# Shaping a minibinder for a bacterial DUF4304 protein

The target is a bacterial protein containing DUF4304, a domain of unknown function. The site spans a helix and neighboring strands, with loops at its edges. The binder has 70 residues and meets the site with two helices.

Target sequence: MGSTFKRRVGEATQIVNVERSSRNGALAARFYINGSVYLPALDAVIGEPLIEDPDEPSCHVRLRPNDADPDARREYDVTLDTDADSLGAEIASDVTALLDMLDGLTTPQAAVAHLAGRRLAQYERVFGWYLSQNELDLASRFVKSLHAEFGGERRWAIFAGRLDDVARRVRGDISCREWVG

Starting binder: MDKEKVKEAFEKFLELLLRYIKTRGPEISAEDILDVLLDLVQTEVFGEEGSWEEAEKEAEKRLEEKLKRR

The two are predicted to dock like this:
């Protein structure tokens, strides 16, 4: 688990933590820096149990600095040869970018907008949120976007079935298959 | 989230990590040093009530205990 900052901000709980890498060793300390967002409304909308004290794995949005900057490291390493000033500046810059991303993720609306661009990340909750807000154009575009990418795969039937299950819970008069047919 | 507090915590975390790797390695592995610091930073520094002085004292204590067990 490792070190954690946890704060309630707007309608979200945000978590920043340091996560130990499995690739540690005698000569290198290796770790990740994670930023995460839990939004109880996203679980509620599809009838999932709410989590009172979420941890990083339970969050809906899970970010690392390389989500803001593809050239940023996925994993940091510290050895006897590490240039402290260089790595310190790098981490400060990466943490700033991570915190700036989290500033924009304080409501279900913002989190869903982010998650909708992440293809299958939390797709059931994205769809359920759009339906619950009567955003049928957004829901339809989201399903069509998923179908455009995944519709030719055998697992599409699974995704479509799960989306229809969400629709049944949230709005029983919607079938996502009719939008892509 | 308090951006200044989070940035300060990461600066101190890296400072301590580098210092202990330099002063206690290789006798204590970098992995063990990281594990000690991650546990303490969660409770003493990234927590609501911790202090860097207390975290540093406890880190030194735990690192000495690891030397005795090896």
């Amino acid at each position: 688990m490792g070190s954690t900052f946890k704060r309630r901000v707007g309608e979200a709980t945000q978590i920043v933590n340091v996560e130990r890498s499995s690739r540690n060793g005698a000569l290198a300390a290796r770790f990740y820096i994670n930023g995460s967002v839990y939004l109880p409304a996203l679980d509620a909308v599809i009838g999932e149990p709410l989590i009172e004290d979420p941890d990083e794995p339970s969050c809906h949005v899970r970010l690392r600095p390389n989500d803001a900057d593809p050239d940023a490291r996925r994993e940091y390493d510290v050895t006897l040869d590490t240039d402290a000033d260089s790595l310190g500046a790098e981490i400060a810059s990466d943490v700033t970018a991570l915190l700036d991303m989290l500033d924009g993720l304080t409501t279900p609306q913002a989190a869903v907008a982010h998650l909708a661009g992440r293809r299958l990340a939390q797709y059931e909750r994205v769809f359920g949120w759009y339906l619950s807000q009567n955003e049928l154009d957004l829901a339809s575009r989201f399903v069509k976007s998923l179908h455009a990418e995944f519709g030719g795969e055998r697992r599409w039937a699974i995704f479509a079935g799960r989306l229809d299950d969400v629709a049944r819970r949230v709005r029983g008069d919607i079938s996502c298959r009719e939008w892509v047919g | 989230m308090d951006k200044e507090k989070v940035k300060e915590a990461f600066e101190k975390f890296l400072e301590l990590l580098l210092r202990y790797i330099k002063t206690r390695g290789p006798e204590i592995s970098a992995e063990d040093i990281l594990d000690v610091l991650l546990d303490l930073v969660q409770t003493e520094v990234f927590g609501e009530e911790g202090s860097w002085e207390e975290a540093e004292k406890e880190a030194e204590k735990r690192l000495e205990e690891k030397l005795k067990r090896r």

All structures and binding effects here are inferred by computation, not observed. Residues belong to the binder unless marked as the target's, and each design is compared with the working design, the best so far.

## Design 1

What happens when Lys3 changes to Arg, Lys7 to Leu and Ser29 to Pro? The set is predicted to stabilize the complex and becomes the working design.

Arg3 keeps the salt bridges to target Asp100 and Asp103 and adds a hydrogen bond to the backbone of target Thr96. Leu7, also in the first helix, trades a hydrogen bond for nonpolar contact with target Ala92 and Val95. Loop residue Pro29 touches target Ala26, as serine did. A closer fit to the target's helix may explain the gain.

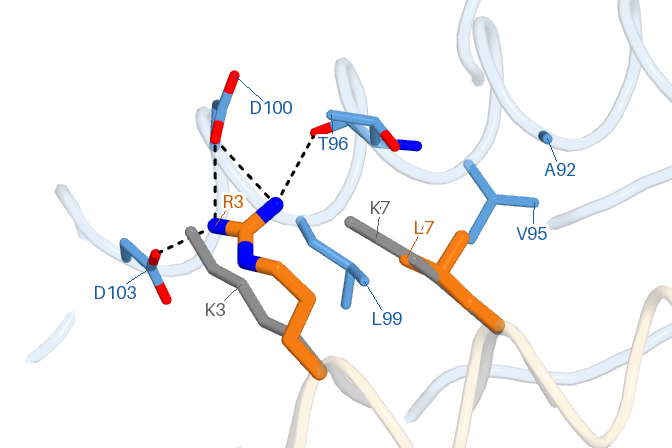
Lys3 to Arg and Lys7 to Leu near target Ala92, Val95, Thr96, Asp100 and Asp103, with old side chains gray, new ones orange and target residues blue. These views use one predicted model apiece and draw its polar contacts as dashes; a bond that most other predictions lack is treated as absent in the text.

## Design 2

How does the binder fare with Leu18 to Phe, Pro29 to Leu and Leu38 to Phe? Computed binding goes down sharply.

Phe18 additionally reaches target Thr82 and Leu87, Phe38 adds target Glu19 and Arg20, and Leu29 still meets target Ala26. However, Glu31 loses its salt bridge to target Arg20. The rigid rings may disturb their neighbors despite touching more surface.

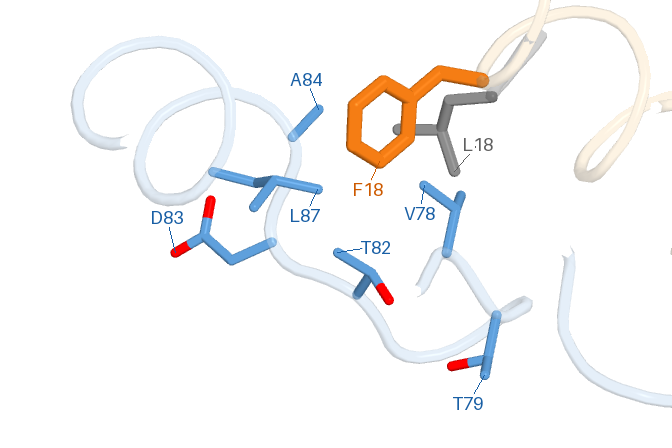
Leu18 to Phe beside target Val78, Thr82, Ala84 and Leu87.

## Design 3

What follows from Phe10 to Asp, Leu38 to Ala and Phe46 to Tyr? The combination is expected to hurt.

Phe10 nestles among target Val16, Val18, Ile33, Ile91 and Val95. Aspartate hardly reaches this hydrophobic pocket, where a charge is probably costly. Ala38 also lets go of target Val18, and Tyr46 leaves target residues 3 to 5.

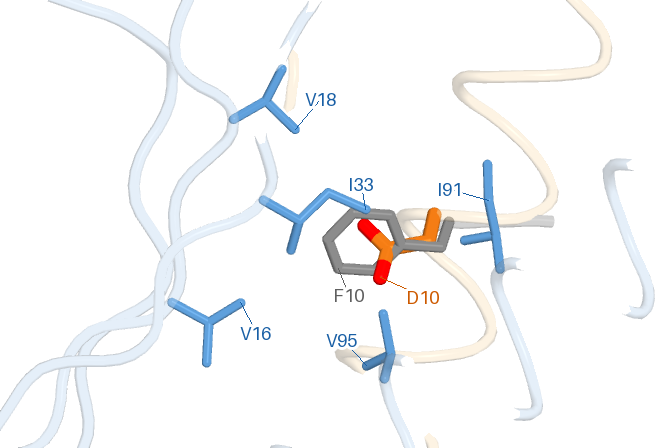
Phe10 to Asp among target Val16, Val18, Ile33, Ile91 and Val95.

## Design 4

Suppose Phe13 changes to Lys, Ala30 to Ile and Asp35 to Trp? The result is predicted to destabilize the complex severely.

Lys13 abandons target Phe31, while Ile30 largely keeps alanine's contacts. Trp35 lies against target Arg20 but cannot replace aspartate's salt bridge, and Glu31 loses its own. Both nonpolar packing and charge pairing appear to suffer.

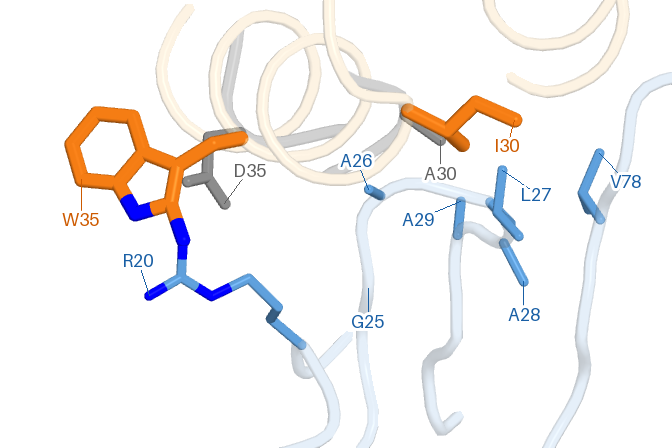
Ala30 to Ile and Asp35 to Trp near target Arg20 and Gly25 through Ala29.

## Design 5

What comes of Pro29 to Val, Leu38 to Arg and Phe46 to Trp? Computed binding drops steeply.

Val29 leaves target Ala26, and neighboring Ala30 loses its backbone hydrogen bond to that residue. Arg38 brings a charge to nonpolar target Val18, while Trp46 shifts toward target Lys6. Disturbed loop contacts and the misplaced charge are both plausible causes.

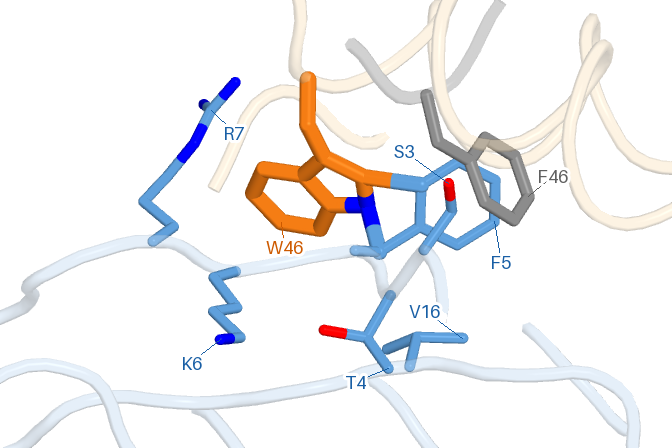
Phe46 to Trp beside target Ser3, Thr4, Phe5 and Lys6.

## Design 6

What about Val6 to Leu, Leu38 to Val and Gln42 to Ser? Computed binding stays about level, so the working design stands.

Leu6 keeps target Phe5 and Leu99 and adds target Val16. Val38 retains target Val18 and adds target Arg20, while Ser42 only brushes the start of the target chain. The aliphatic swaps seem tolerated, though gains and losses could cancel.

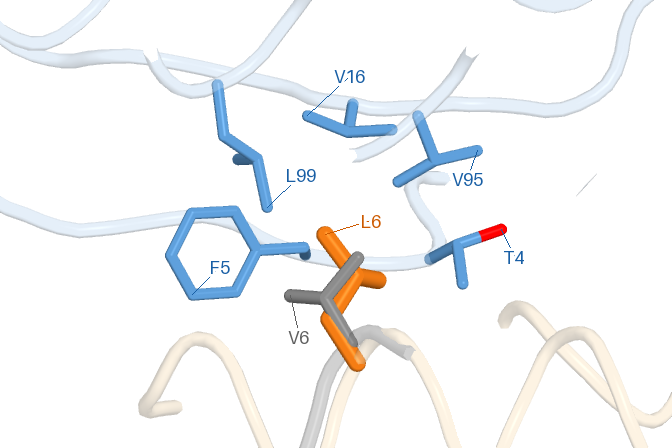
Val6 to Leu near target Phe5, Val16 and Leu99.

## Design 7

Where do Leu17 to Ser, Leu34 to Met and Val41 to Leu lead? They are expected to hurt overall.

Leu17 covers target Ala29 and Val78, whereas small, polar serine only grazes the valine. In the second helix, Met34 loses contact with target Arg20, and Leu41 settles against target Ser3. Lost nonpolar coverage may outweigh that addition.

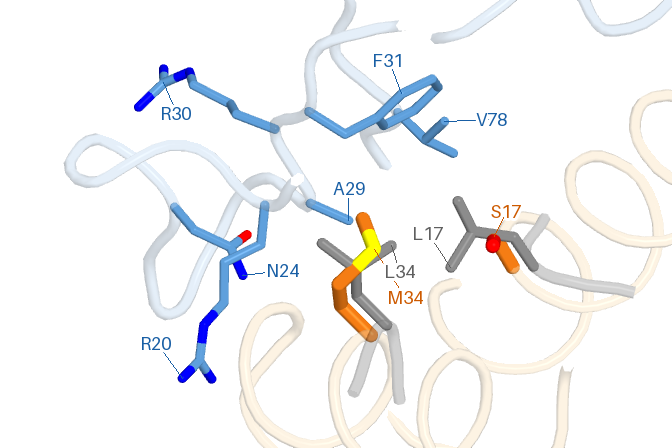
Leu34 to Met and Leu17 to Ser around target Arg20, Ala29, Phe31 and Val78.

## Design 8

What happens with Leu18 to Met, Leu38 to Ile and Val45 to Ile? Computed binding goes up, and all three changes enter the working design.

Flexible Met18 exchanges target Val78 for target Thr82 while keeping target Ala84. Ile38 spans target Val18 and Arg20, and position 45 stays clear of the target. Elsewhere, Phe10 gains target Phe5 and Leu17 gains target Phe31, although Phe46 loses contacts. Subtle repacking may be responsible, but no single change can be credited.

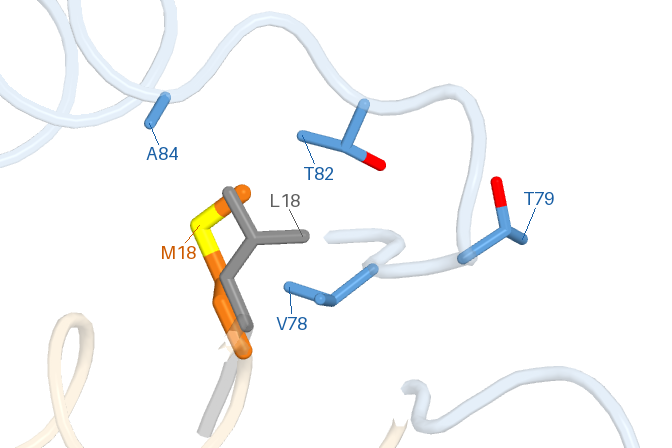
Leu18 to Met near target Val78, Thr82 and Ala84.

## Design 9

How do Phe13 to Leu, Ala30 to Leu and Glu44 to Phe play out? They are predicted to destabilize the complex.

Leu13 loses the aromatic contact with target Phe31 and scarcely reaches target Val18. Leu30, early in the second helix, keeps its backbone hydrogen bond but loses target Ala29. Phe44 finds no lasting partner. Thinner packing over the strands may be the cost.

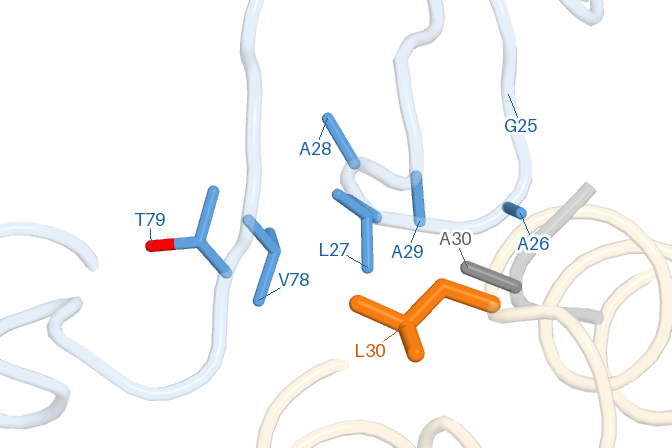
Ala30 to Leu against target Gly25 through Ala29.

## Design 10

And Ala9 to Gly, Ala30 to Leu and Ser51 to Asp? Computed binding goes down.

Gly9 gives up target Phe5, and glycine tends to weaken helices. Position 51 stays off the interface. Leu30 reaches target Thr79, but Leu17 parts from target Ala29 and Phe31, suggesting that extra bulk nudges the first helix aside.

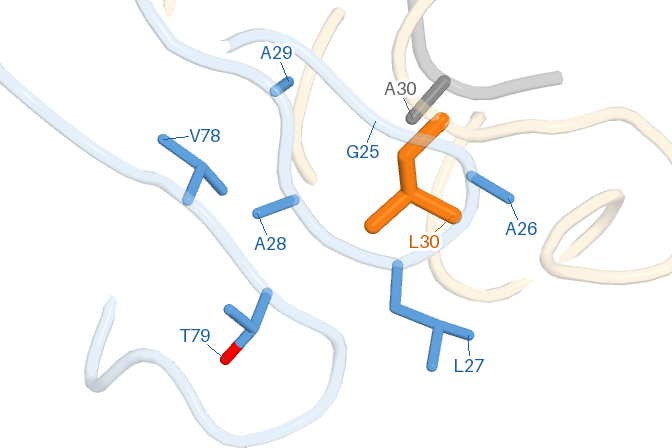
Ala30 to Leu near target Ala26, Ala29 and Thr79.

## Design 11

What if Ala9 to Gly and Ala30 to Leu come with Glu44 to Phe? This combination is expected to hurt.

Gly9 and Phe44 make no lasting target contact. Leu30 again reaches target Thr79 while Leu17 loses the same partners. Leucine at 30 is the common thread in these recent designs, though it is never tested alone.

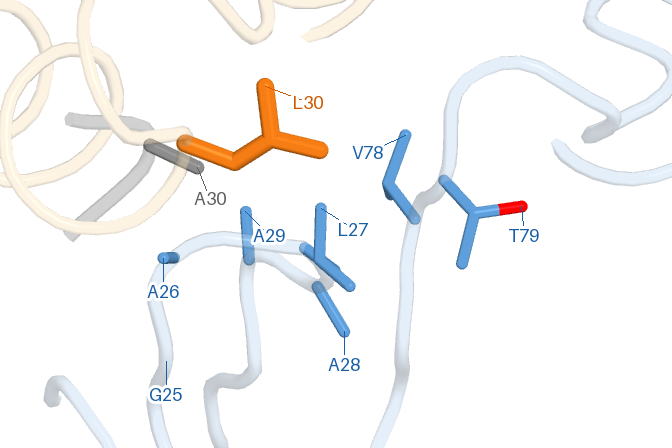
Ala30 to Leu beside target Leu27, Ala28, Val78 and Thr79.

## Design 12

What results from Met1 to Gly, Val6 to His and Met18 to Trp? The trio is predicted to destabilize the complex.

Met1 lies across a broad patch including target Phe5, Val16 and Leu99, and glycine forfeits all of it, probably at a price. His6 puts a polar ring against that patch. Trp18 trades target Thr82 for target Val78.

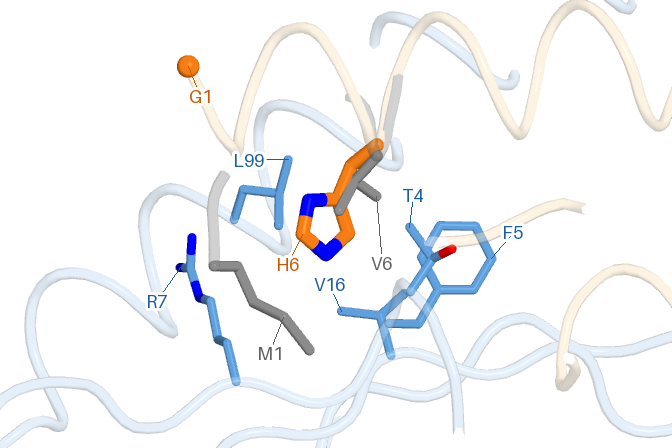
Met1 to Gly and Val6 to His near target Phe5, Arg7, Val16 and Leu99, with the old binder laid onto the new pose.

## Design 13

How about Val6 to Asn, Phe10 to Leu and Pro29 to Phe? Computed binding goes down markedly.

Asn6 forms hydrogen bonds to target Thr4 and Arg7 but leaves target Leu99. Leu10 retains only target Phe5 and Val95, and Phe29 still touches target Ala26. The new polar contacts apparently cannot offset an underfilled pocket.

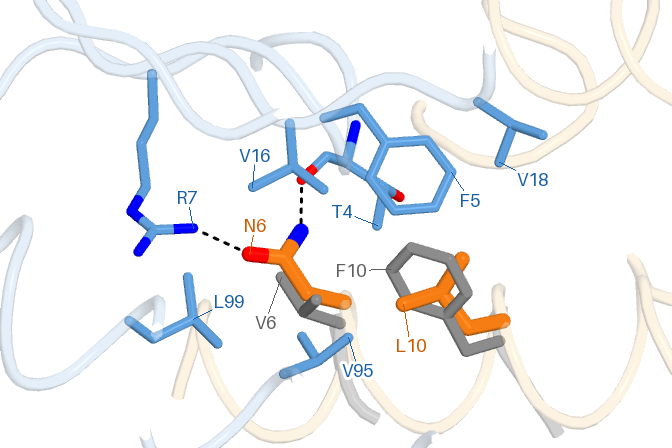
Phe10 to Leu and Val6 to Asn near target Thr4, Phe5, Arg7, Val18 and Val95.

## Design 14

What do Val6 to Phe, Leu34 to Glu and Glu48 to Gln bring? They are expected to hurt considerably.

Phe6 adds target Val16 and Val95. Glu34 makes hydrogen bonds to target Asn24 and Arg30 but stops packing against target Arg20 and Phe31, placing charge in a formerly nonpolar spot. In the loop, Gln48 loses glutamate's salt bridge to target Arg7 and hydrogen bonds to target Thr4. Either loss could matter.

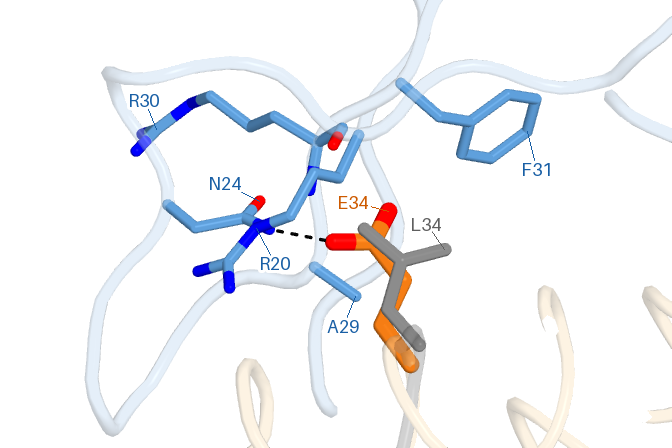
Leu34 to Glu among target Arg20, Asn24, Ala29, Arg30 and Phe31.

## Design 15

What is the effect of Lys5 to Asn, Ala30 to Leu and Ile38 to Lys? Computed binding falls.

Asn5 removes a positive charge near target Arg7, but Lys38 places one beside target Arg20. Leu30 swaps target Ala29 for target Thr79, and Met1 loses target residues 14 to 16. These drawbacks may outweigh any relief from repulsion.

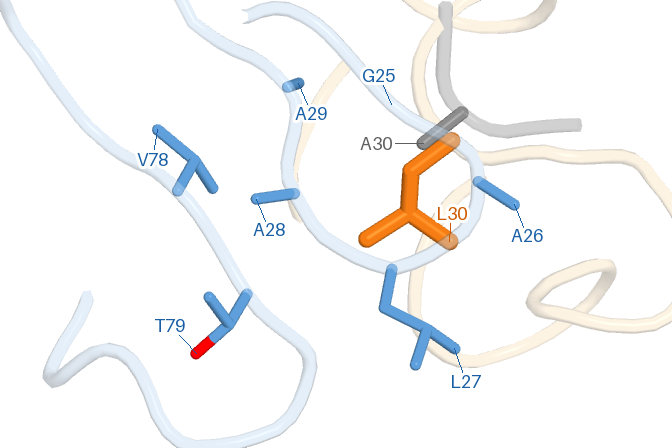
Ala30 to Leu near target Leu27, Ala28, Ala29 and Thr79.

## Design 16

Suppose Arg3 changes to Val, Ile38 to Asn and Glu48 to Leu? The set is predicted to destabilize the complex.

Val3 keeps target Leu99 but cannot pair with target Asp100 and Asp103. Leu48 gives up target Arg7 and Thr4. Asn38 gains a hydrogen bond to the backbone of target Val18, probably too little to replace the salt bridges.

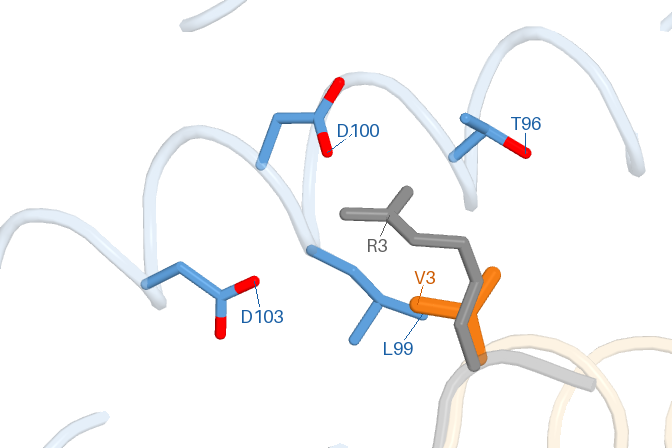
Arg3 to Val beside target Thr96, Leu99, Asp100 and Asp103.

## Design 17

What happens with Arg3 to Lys, Phe10 to Trp and Leu17 to Phe? The changes are expected to hurt badly.

Lys3 preserves the salt bridges but loses the hydrogen bond to target Thr96. Trp10 gains target Phe31 while leaving target Phe5 and Val16, and Phe17 loses target Phe31. Larger rings side by side may overfill the interface.

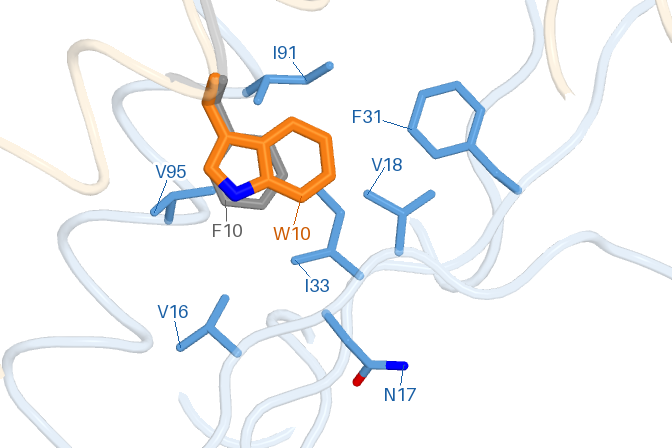
Phe10 to Trp among target Val16, Val18, Phe31, Ile33, Ile91 and Val95.

## The resulting binder

Design 8 is the best overall, with a confidently modelled interface and far better predicted binding than the start. It carries Arg3, Leu7, Met18, Pro29, Ile38 and Ile45.

Final binder: MDREKVLEAFEKFLELLMRYIKTRGPEIPAEDILDVLIDLVQTEIFGEEGSWEEAEKEAEKRLEEKLKRR

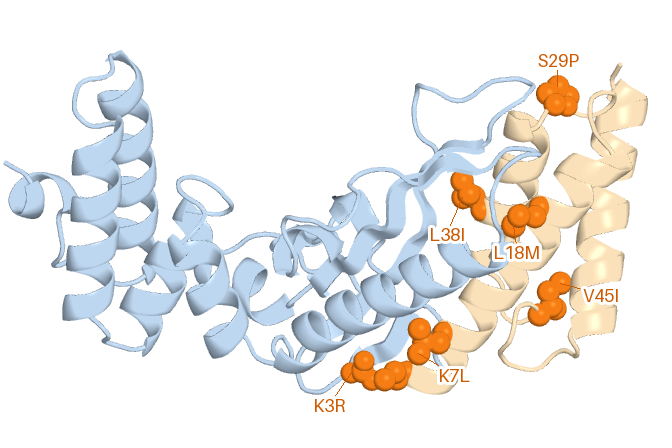
The final complex, with the target pale blue, the binder pale orange and side chains that differ from the start as orange spheres.

## What this target wants

Because changes came in groups, individual preferences remain inferences. The predictions favor a closely fitted hydrophobic center: Phe10 in the pocket around target Val18, Ile33 and Val95, with Phe13, Leu17 and Leu34 over target Phe31. Met1, Leu7, Met18 and a modest aliphatic residue at 6 extend that surface. Position 38 suits a branched aliphatic side chain such as isoleucine, while Pro29 and a small Ala30 suit the target loop around Ala26.

At the rim, the predictions favor complementary charges: Arg3 toward target Asp100 and Asp103, Glu31 and Asp35 toward target Arg20, and Glu48 toward target Arg7. They disfavor polar or charged groups in the nonpolar center, removing those salt bridges, enlarging position 30, and replacing Phe10 with a smaller or larger side chain.